Interviewer: How does a nanobody grip a largely helical surface where greasy side chains lie among charged ones? The target is an IrrE N-terminal-like domain-containing protein from Rhodobacterales.

Target sequence: MPPKYPCYAYVEPQSTGVSNAEIEEIIDDLVSQSPGMSLPHGDPMDPICRALNVDIEYSNPPHEILLDVPLGKKSCIWLPKQGKPRQDRFMAAMGVGHWILHVPATREAHPGCGIQALLRPTDRAAQAEAVRFARILLMPREVFCSLWYEGRANLVAETLNVPTQVVYERAAMLDIPTDDGQGNKFEWKSRAQVAGGY

Starting nanobody, numbered sequentially rather than by an antibody scheme: DVQLQESGGGLVQAGGSLRLSCAASGSVYSFISLGWWRQAPGKEREFVARIIPRRGTKLADSVKGRFTISIDSAENTLALQMNRLKPEDTAVYYCFAFGNGEYWGQGTQVTVSS

Predicted complex (target, then binder):
């Protein structure tokens, strides 16, 4: 449920210019230092959201808000009531990405405002960062590469419980060739490649 | 439940220095972001400085070059070193932490006399 029309304005999240390497480091720090944080490994997003004290709510009809951060109230990720489970899980991870990456910077710029990350934002830069956060969180490099070697996109999607489309997007982030014409031969290299944006 | 406690405020002459500390009821490294905000009488609370542990800092333009934010690992505290203080820096200074919520300390008064 979107908030009542408030005594204060809402703003969209501000992008931070975060790189993929920085996102990996942020996730590593959270897992190692923050109580209750662990990589999902195909599990639901509920434990991470609980550890971050961010509710998950469902709406019918679906509304435009993915993450709602009101002033002085508990924050909420909104998912569609009749959504697809893997897509909903990815959307929850995007909401977590906005919480972690964008809330502090946006609050600094707009201290008297609530924050709402929209499904269709005015400027897509922050959303692109949240998408990259979600891919990295749900598909960590080492686990992704092992599963990709063993059974390609289908095994990754099944094991890590993600839509197949985002598996290919993650492979691109890792510079993993999807087909080189040699069957099972493929190499992946660690490159700090930001050309994909997100 | 996160608890933040500021210390180090007080009265100082213009041009002087103060060091604020903020103790947290958990590892300072468990937070996504830590910072200092301030509120002068009759004004809205405003951003002063923040640190993302092990990553980097940001300072408001009004304090750049005069203030430094840091983490003291040995004491598990957030610090704000304030140099070349001006009467305009007079405010209640609040410690802020972000992670599984937005947490504020109770504030410490800094008064800069001319």
């Amino acid at each position: 449920m979107p908030p009542k029309y408030p005594c204060y304005a809402y703003v969209e999240p501000q992008s931070t210019g975060v790189s993929n390497a920085e996102i990996e480091e942020i996730i590593d720090d959270l897992v190692s230092q923050s109580p209750g944080m662990s990589l999902p490994h195909g599990d639901p997003m509920d434990p991470i959201c609980r550890a971050l004290n961010v509710d998950i709510e469902y709406s019918n009809p679906p509304h435009e808000i993915l993450l709602d951060v009101p002033l002085g109230k508990k924050s909420c990720i909104w998912l569609p009531k009749q959504g697809k489970p893997r897509q909903d899980r990815f959307m929850a991870a995007m909401g977590v990405g906005h919480w972690i990456l964008h809330v502090p910077a946006t609050r600094e710029a707009h201290p008297g405002c609530g924050i709402q990350a929209l499904l269709r934002p005015t400027d897509r830069a922050a959303q692109a960062e949240a998408v990259r956060f979600a891919r990295i969180l749900l598909m960590p490099r080492e686990v992704f590469c092992s599963l990709w070697y063993e059974g390609r996109a289908n095994l990754v999607a099944e094991t890590l419980n993600v839509p197949t489309q985002v598996v290919y997007e993650r492979a691109a982030m890792l510079d993993i060739p999807t087909d080189d014409g040699q069957g099972n031969k493929f190499e992946w290299k660690s490159r700090a490649q930001v050309a994909g944006g997100y | 439940d996160v608890q933040l406690q500021e210390s180090g405020g007080g009265l100082v002459q213009a041009g002087g220095s103060l060091r604020l500390s903020c103790a947290a009821s958990g590892s300072v490294y468990s937070f996504i972001s830590l910072g200092w905000w301030r509120q002068a009488p009759g004004k809205e609370r405003e951003f002063v400085a923040r640190i993302i542990p092990r990553r980097g800092t940001k300072l408001a333009d009004s304090v750049k070059g005069r203030f430094t934010i840091s983490i003291d690992s040995a004491e598990n505290t957030l610090a704000l070193q304030m140099n070349r203080l001006k009467p305009e820096d007079t405010a209640v200074y609040y410690c802020f932490a972000f992670g599984n919520g937005e947490y504020w300390g109770q504030g410490t008064q800094v008064t800069v006399s001319s």

Designer: It has to cover the greasy parts while giving nearby charges suitable partners. Every structure and outcome here is a computed prediction, not a measurement.

Interviewer: The first step is R55->E + G99->S. In CDR2, R55 pairs with target E25 and rests against E22 and I26; in CDR3, G99 makes a backbone hydrogen bond to target W99. Is this bad news for binding?

Designer: Yes, predicted binding suffers badly. Serine keeps the hydrogen bond, but glutamate loses the salt bridge and sits near target E22. Repulsion probably contributes.

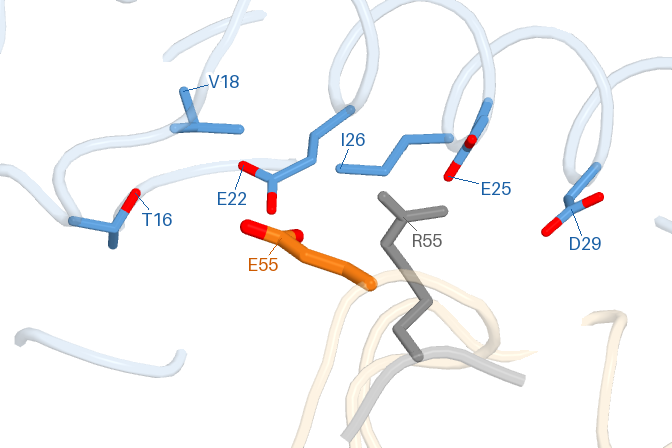
R55->E near target E22, E25 and I26, with the old side chain gray, the new one orange and target residues blue. Dashes in these pictures mark polar contacts in a single prediction; the text counts only contacts that most of the models share.

Interviewer: Next, R50->D + R55->A + F98->T + E102->K. R50, R55 and E102 pair with target E108, E25 and R107, while F98 lies against target W99, V103 and P104. Is this variant a stronger binder?

Designer: No, it is predicted to be far weaker. The pose changes, leaving D50 near the target's acidic D29, T98 without steady contact and K102 paired with target E25. Stripping the original charge pairs and the ring together probably undoes the fit.

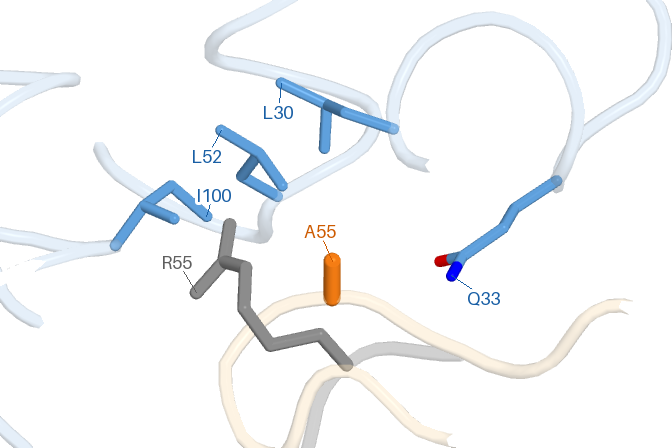
R55->A near target L30, L52 and I100, with the old binder overlaid on the new pose.

Interviewer: Take S30->F + R50->K + R54->P + R55->Y. S30 hydrogen-bonds to target S34 through backbone, and the arginines pair with target E108, D29 and E25. Would binding get worse or better?

Designer: Much worse, by prediction, with no reliable pose. Removing positive charges that face acidic residues is a plausible cause.

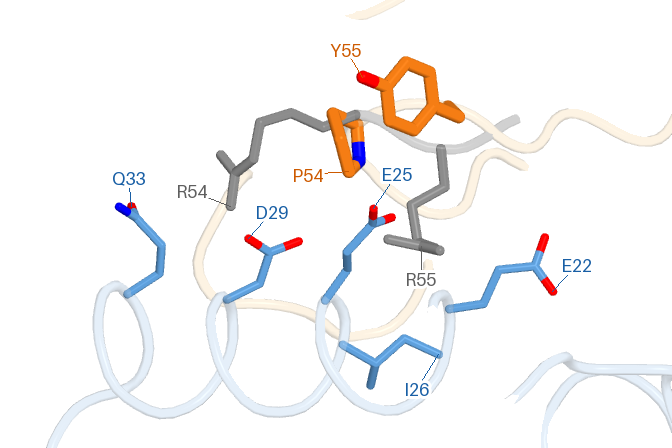
R55->Y + R54->P near target E25, I26 and D29, overlaid on the earlier pose.

Interviewer: Tell me whether S30->I + N100->F + G101->W + E102->N affects binding. S30 bonds to target S34, N100 touches target L52, G101 grazes target L52 and W99, and E102 pairs with target R107.

Designer: It seems to: modelled binding weakens sharply, and the pose becomes uncertain. Bulky rings may crowd CDR3, which also loses its acid.

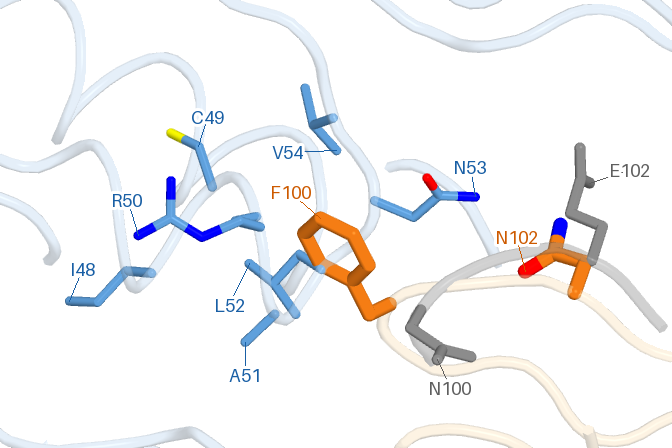
N100->F + E102->N, overlaid on the earlier pose, with target A51, L52 and N53.

Interviewer: With Y29->D + F98->H, would the binder hold more firmly? In CDR1, Y29 leans on target Q33; F98 covers target W99, V103 and P104.

Designer: Yes, more firmly in the prediction, so this becomes the best design so far. Histidine keeps that packing and adds a hydrogen bond to the backbone of target W99. That may outweigh the binder's D29 only grazing Q33, S30 losing its bond and I32 leaving target L30, but neither edit is isolated.

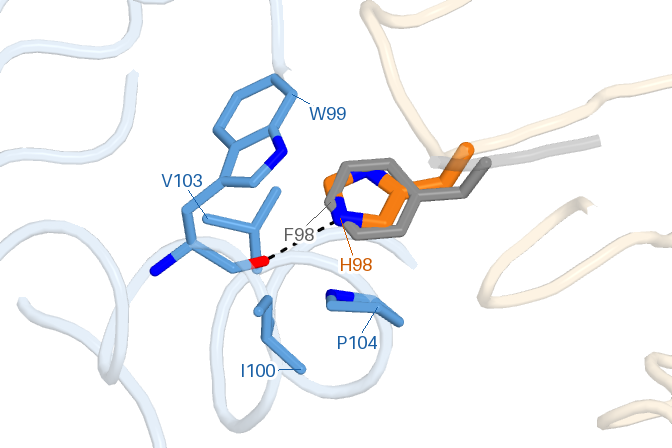
F98->H beside target W99, V103 and P104.

Interviewer: What's the likely effect of S30->D + R55->N + G101->R + E102->W? S30 now just brushes target Q33, G101 brushes target L52 and W99, and R55 and E102 pair with target E25 and R107.

Designer: A large predicted loss. The binder sits differently, with R101 pairing with target E108 and W102 against target E22, E25 and I26. These contacts apparently cannot replace the original salt bridges.

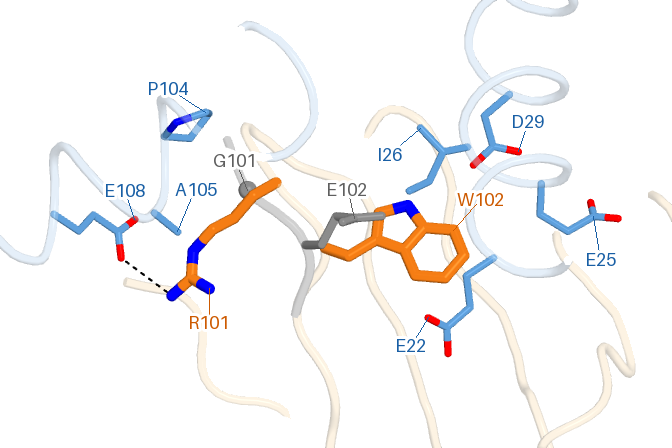
E102->W + G101->R near target E22, E25, I26 and E108, with the old binder overlaid on the new pose.

Interviewer: Is H98->Y + G99->S bad news? Both residues hydrogen-bond to target W99, and H98 also packs against it, V103 and P104.

Designer: Yes, computed binding falls steeply. Tyrosine and serine keep those same contacts, so the contacts don't explain it.

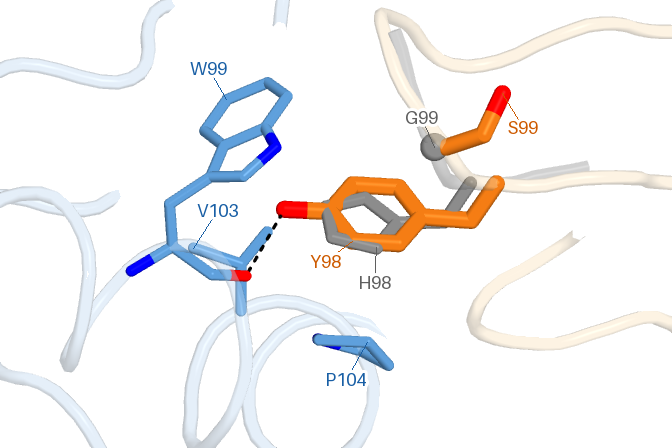
H98->Y + G99->S beside target W99, V103 and P104.

Interviewer: Consider I32->F + S33->T + H98->F + G99->L. I32 touches target I100, S33 touches target P104, H98 covers target W99, V103 and P104, and G99 bonds to W99. Is this a stronger binder?

Designer: Yes, it is predicted to be stronger and becomes the best design so far. F32 spans target I26, L30, I100 and P104, and T33 stays on P104. L99 keeps the backbone bond and reaches target L52, while E102 gains target V103. Better hydrophobic coverage probably outweighs losing the histidine's hydrogen bond and one from N100 to target N53, though the edits share the credit.

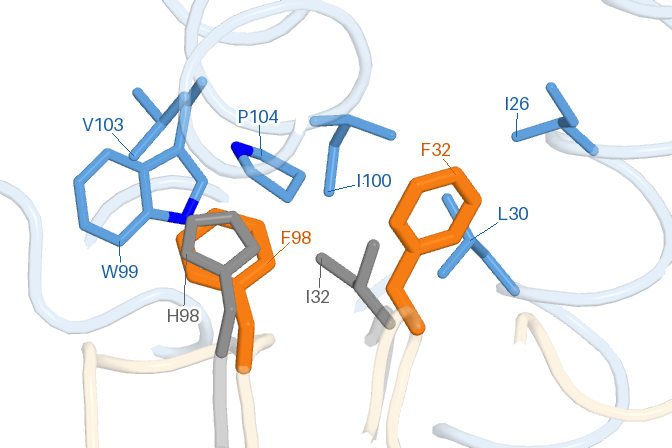
H98->F + I32->F among target I26, L30, W99, I100, V103 and P104.

Interviewer: Would F98->H + G101->D make binding worse or better? F98 rests on target W99, V103 and P104; G101 skims target L52 and W99.

Designer: Far worse, the prediction says, with no dependable pose. Histidine has appeared in a gain, so I suspect the aspartate, perhaps because the loop needs glycine's flexibility.

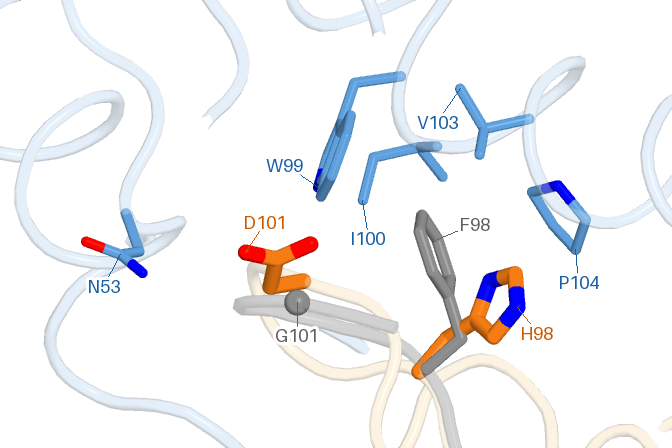
F98->H + G101->D near target N53, W99 and V103, overlaid on the earlier pose.

Interviewer: Does F32->M + G101->V affect binding? F32 covers target I26, L30, I100 and P104; G101 hardly meets the target.

Designer: It appears to: predicted binding drops heavily, and no clear pose emerges. Methionine lacks the ring's broad face, and valine may strain the loop.

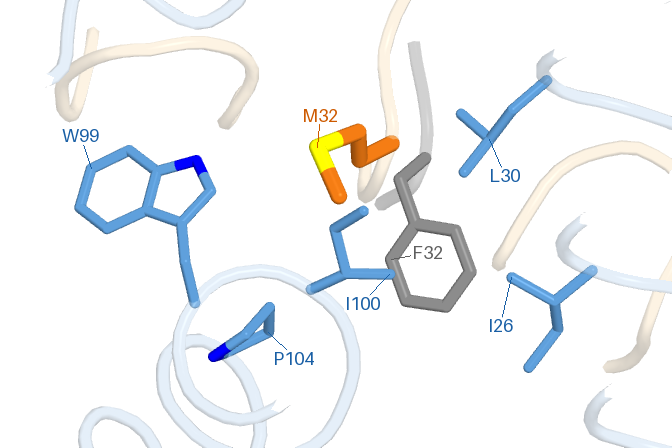
F32->M near target I26, L30, I100 and P104.

Interviewer: Would F32->N + L99->R give a firmer hold? F32 fills that same patch; L99 touches target L52 and bonds to W99.

Designer: No, a far looser one is expected, without a trustworthy pose. Polar and charged groups probably suit these greasy surfaces poorly.

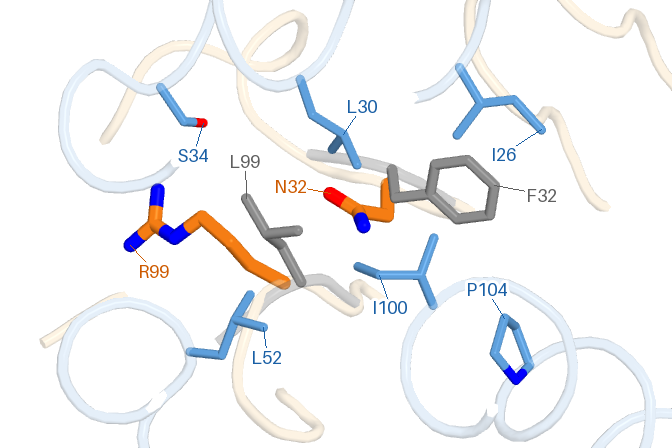
F32->N + L99->R near target L30, L52 and I100, overlaid on the earlier pose.

Interviewer: What should we expect from D29->G + R50->K + K58->N + L99->I? The binder's D29 grazes target Q33, R50 and K58 both pair with target E108, and L99 meets target L52.

Designer: A large loss in modelled binding, with the pose unresolved. Disturbing both partners of E108 could matter, as could isoleucine's different shape.

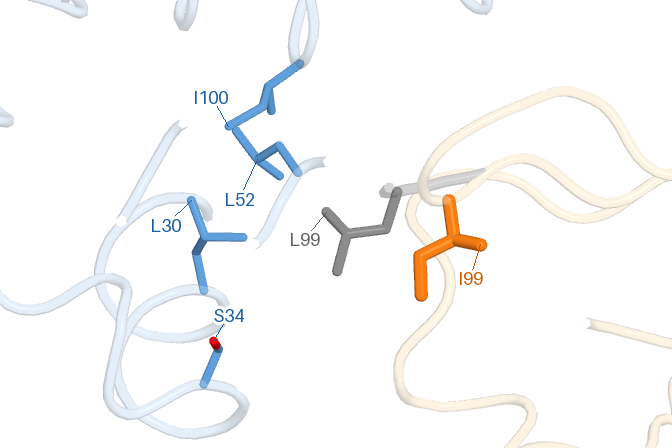
L99->I near target L30, S34, L52 and I100.

Interviewer: Is F32->I + P53->I bad news? F32 spans target I26, L30, I100 and P104; P53 brushes target D29.

Designer: Yes, predicted binding suffers, though less drastically. I32 reaches only target L30 and I100, and I53 makes glancing contact. CDR2 also rearranges: R54 moves onto target E25 and I26, while R55 trades its salt bridge for a hydrogen bond to the backbone of target T16. Either thinner packing or that shift could be responsible.

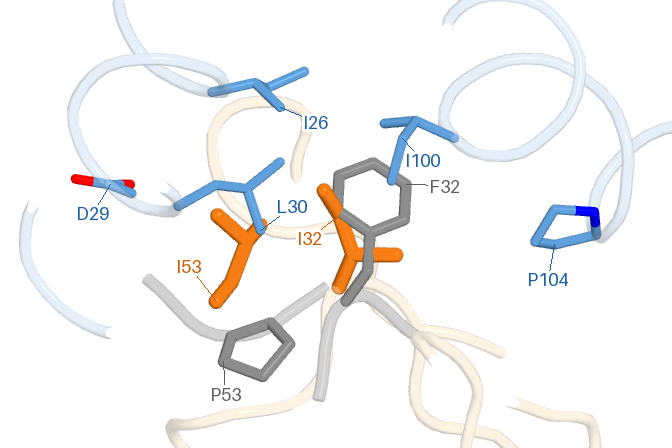
F32->I + P53->I near target I26, D29, L30, I100 and P104.

Interviewer: Is the F98->H + L99->G variant stronger? F98 covers target W99, V103 and P104; L99 touches target L52 and bonds to W99.

Designer: No, it is computed to be much weaker. Both new residues hydrogen-bond to target W99, but the leucine's packing disappears, F32 slips from target I26 and P104 toward L52, and E102 leaves target V103. Leucine may help keep F32 seated.

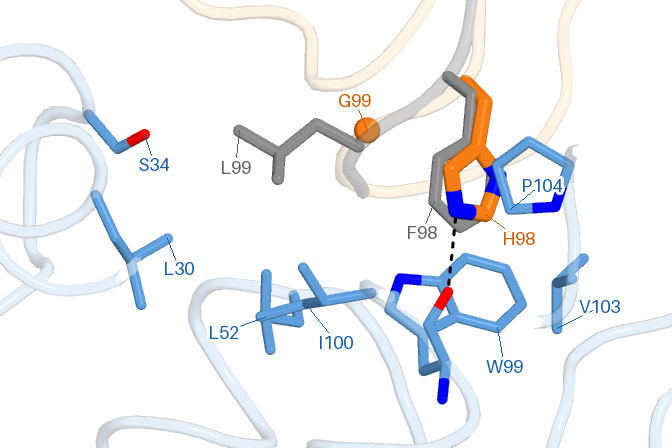
F98->H + L99->G near target L52, W99, V103 and P104.

Interviewer: Would F32->I + T33->L + F98->W + N100->S help or hurt? The phenylalanines cover the target's greasy patch, T33 touches target P104, and N100 touches target L52.

Designer: Predicted binding is far worse, and the binder finds no settled position. Shrinking position 32 while enlarging 33 and 98 may spoil the fit.

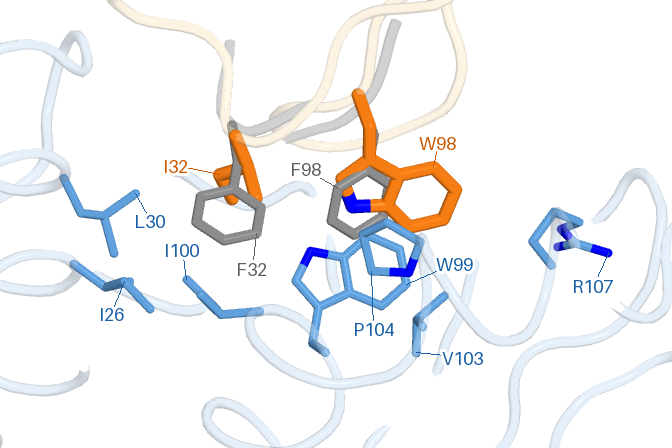
F98->W + F32->I near target L30, W99, I100 and P104, shown in close-up.

Interviewer: Tell me whether D29->Q + L99->I affects binding. The binder's D29 skims target Q33; L99 rests on target L52 and bonds to W99.

Designer: It seems to: predicted binding weakens greatly, with no convincing pose. Isoleucine branches near the backbone and might disturb that bond, but both variants carrying it also lose the binder's D29.

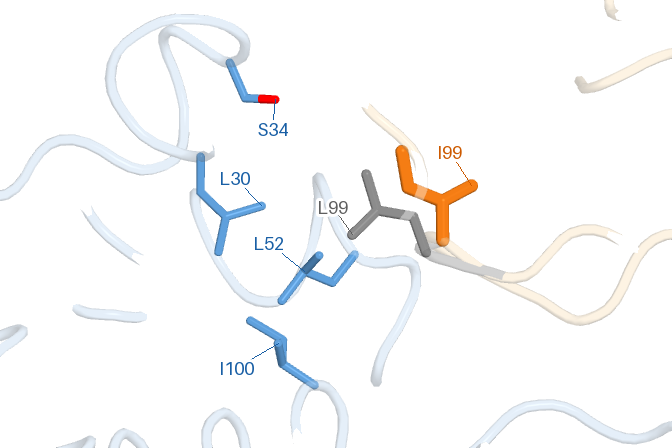
L99->I beside target L30, S34, L52 and I100.

Interviewer: Which design comes out best overall?

Designer: The one carrying Y29->D + I32->F + S33->T + G99->L, with position 98 back at phenylalanine. It is predicted to bind far better than the start, with a confidently modelled interface.

Final sequence: DVQLQESGGGLVQAGGSLRLSCAASGSVDSFFTLGWWRQAPGKEREFVARIIPRRGTKLADSVKGRFTISIDSAENTLALQMNRLKPEDTAVYYCFAFLNGEYWGQGTQVTVSS

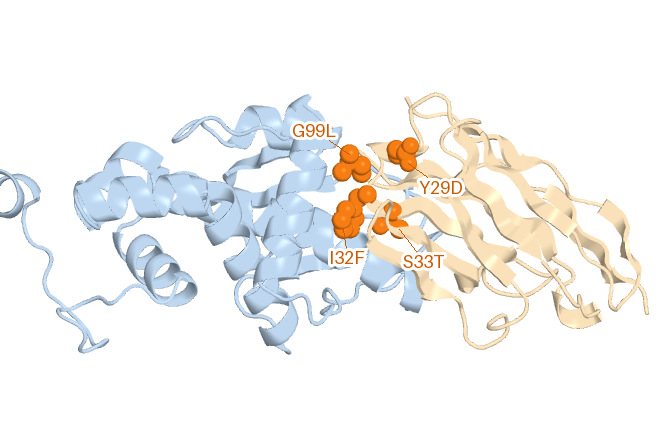
The final complex, with the target pale blue, the binder pale orange and side chains that differ from the start as orange spheres.

Interviewer: So what does this target want from a binder?

Designer: The predictions favor a hydrophobic center: phenylalanine at binder position 32 over target I26, L30, I100 and P104, another at 98 over target W99, V103 and P104, and leucine at 99 against target L52, keeping its backbone bond to W99. Binder T33 and N100 add packing, as do framework W37 and F47 around target E108.

Around that center they favor matched charges: binder R54 and R55 against target D29 and E25, R50 and K58 against target E108, and E102 against target R107. They disfavor removing or reversing those charges, shrinking F32 or making it polar, and replacing L99, G101 or the binder's D29. Every step combines edits, so these preferences are inferences about individual positions.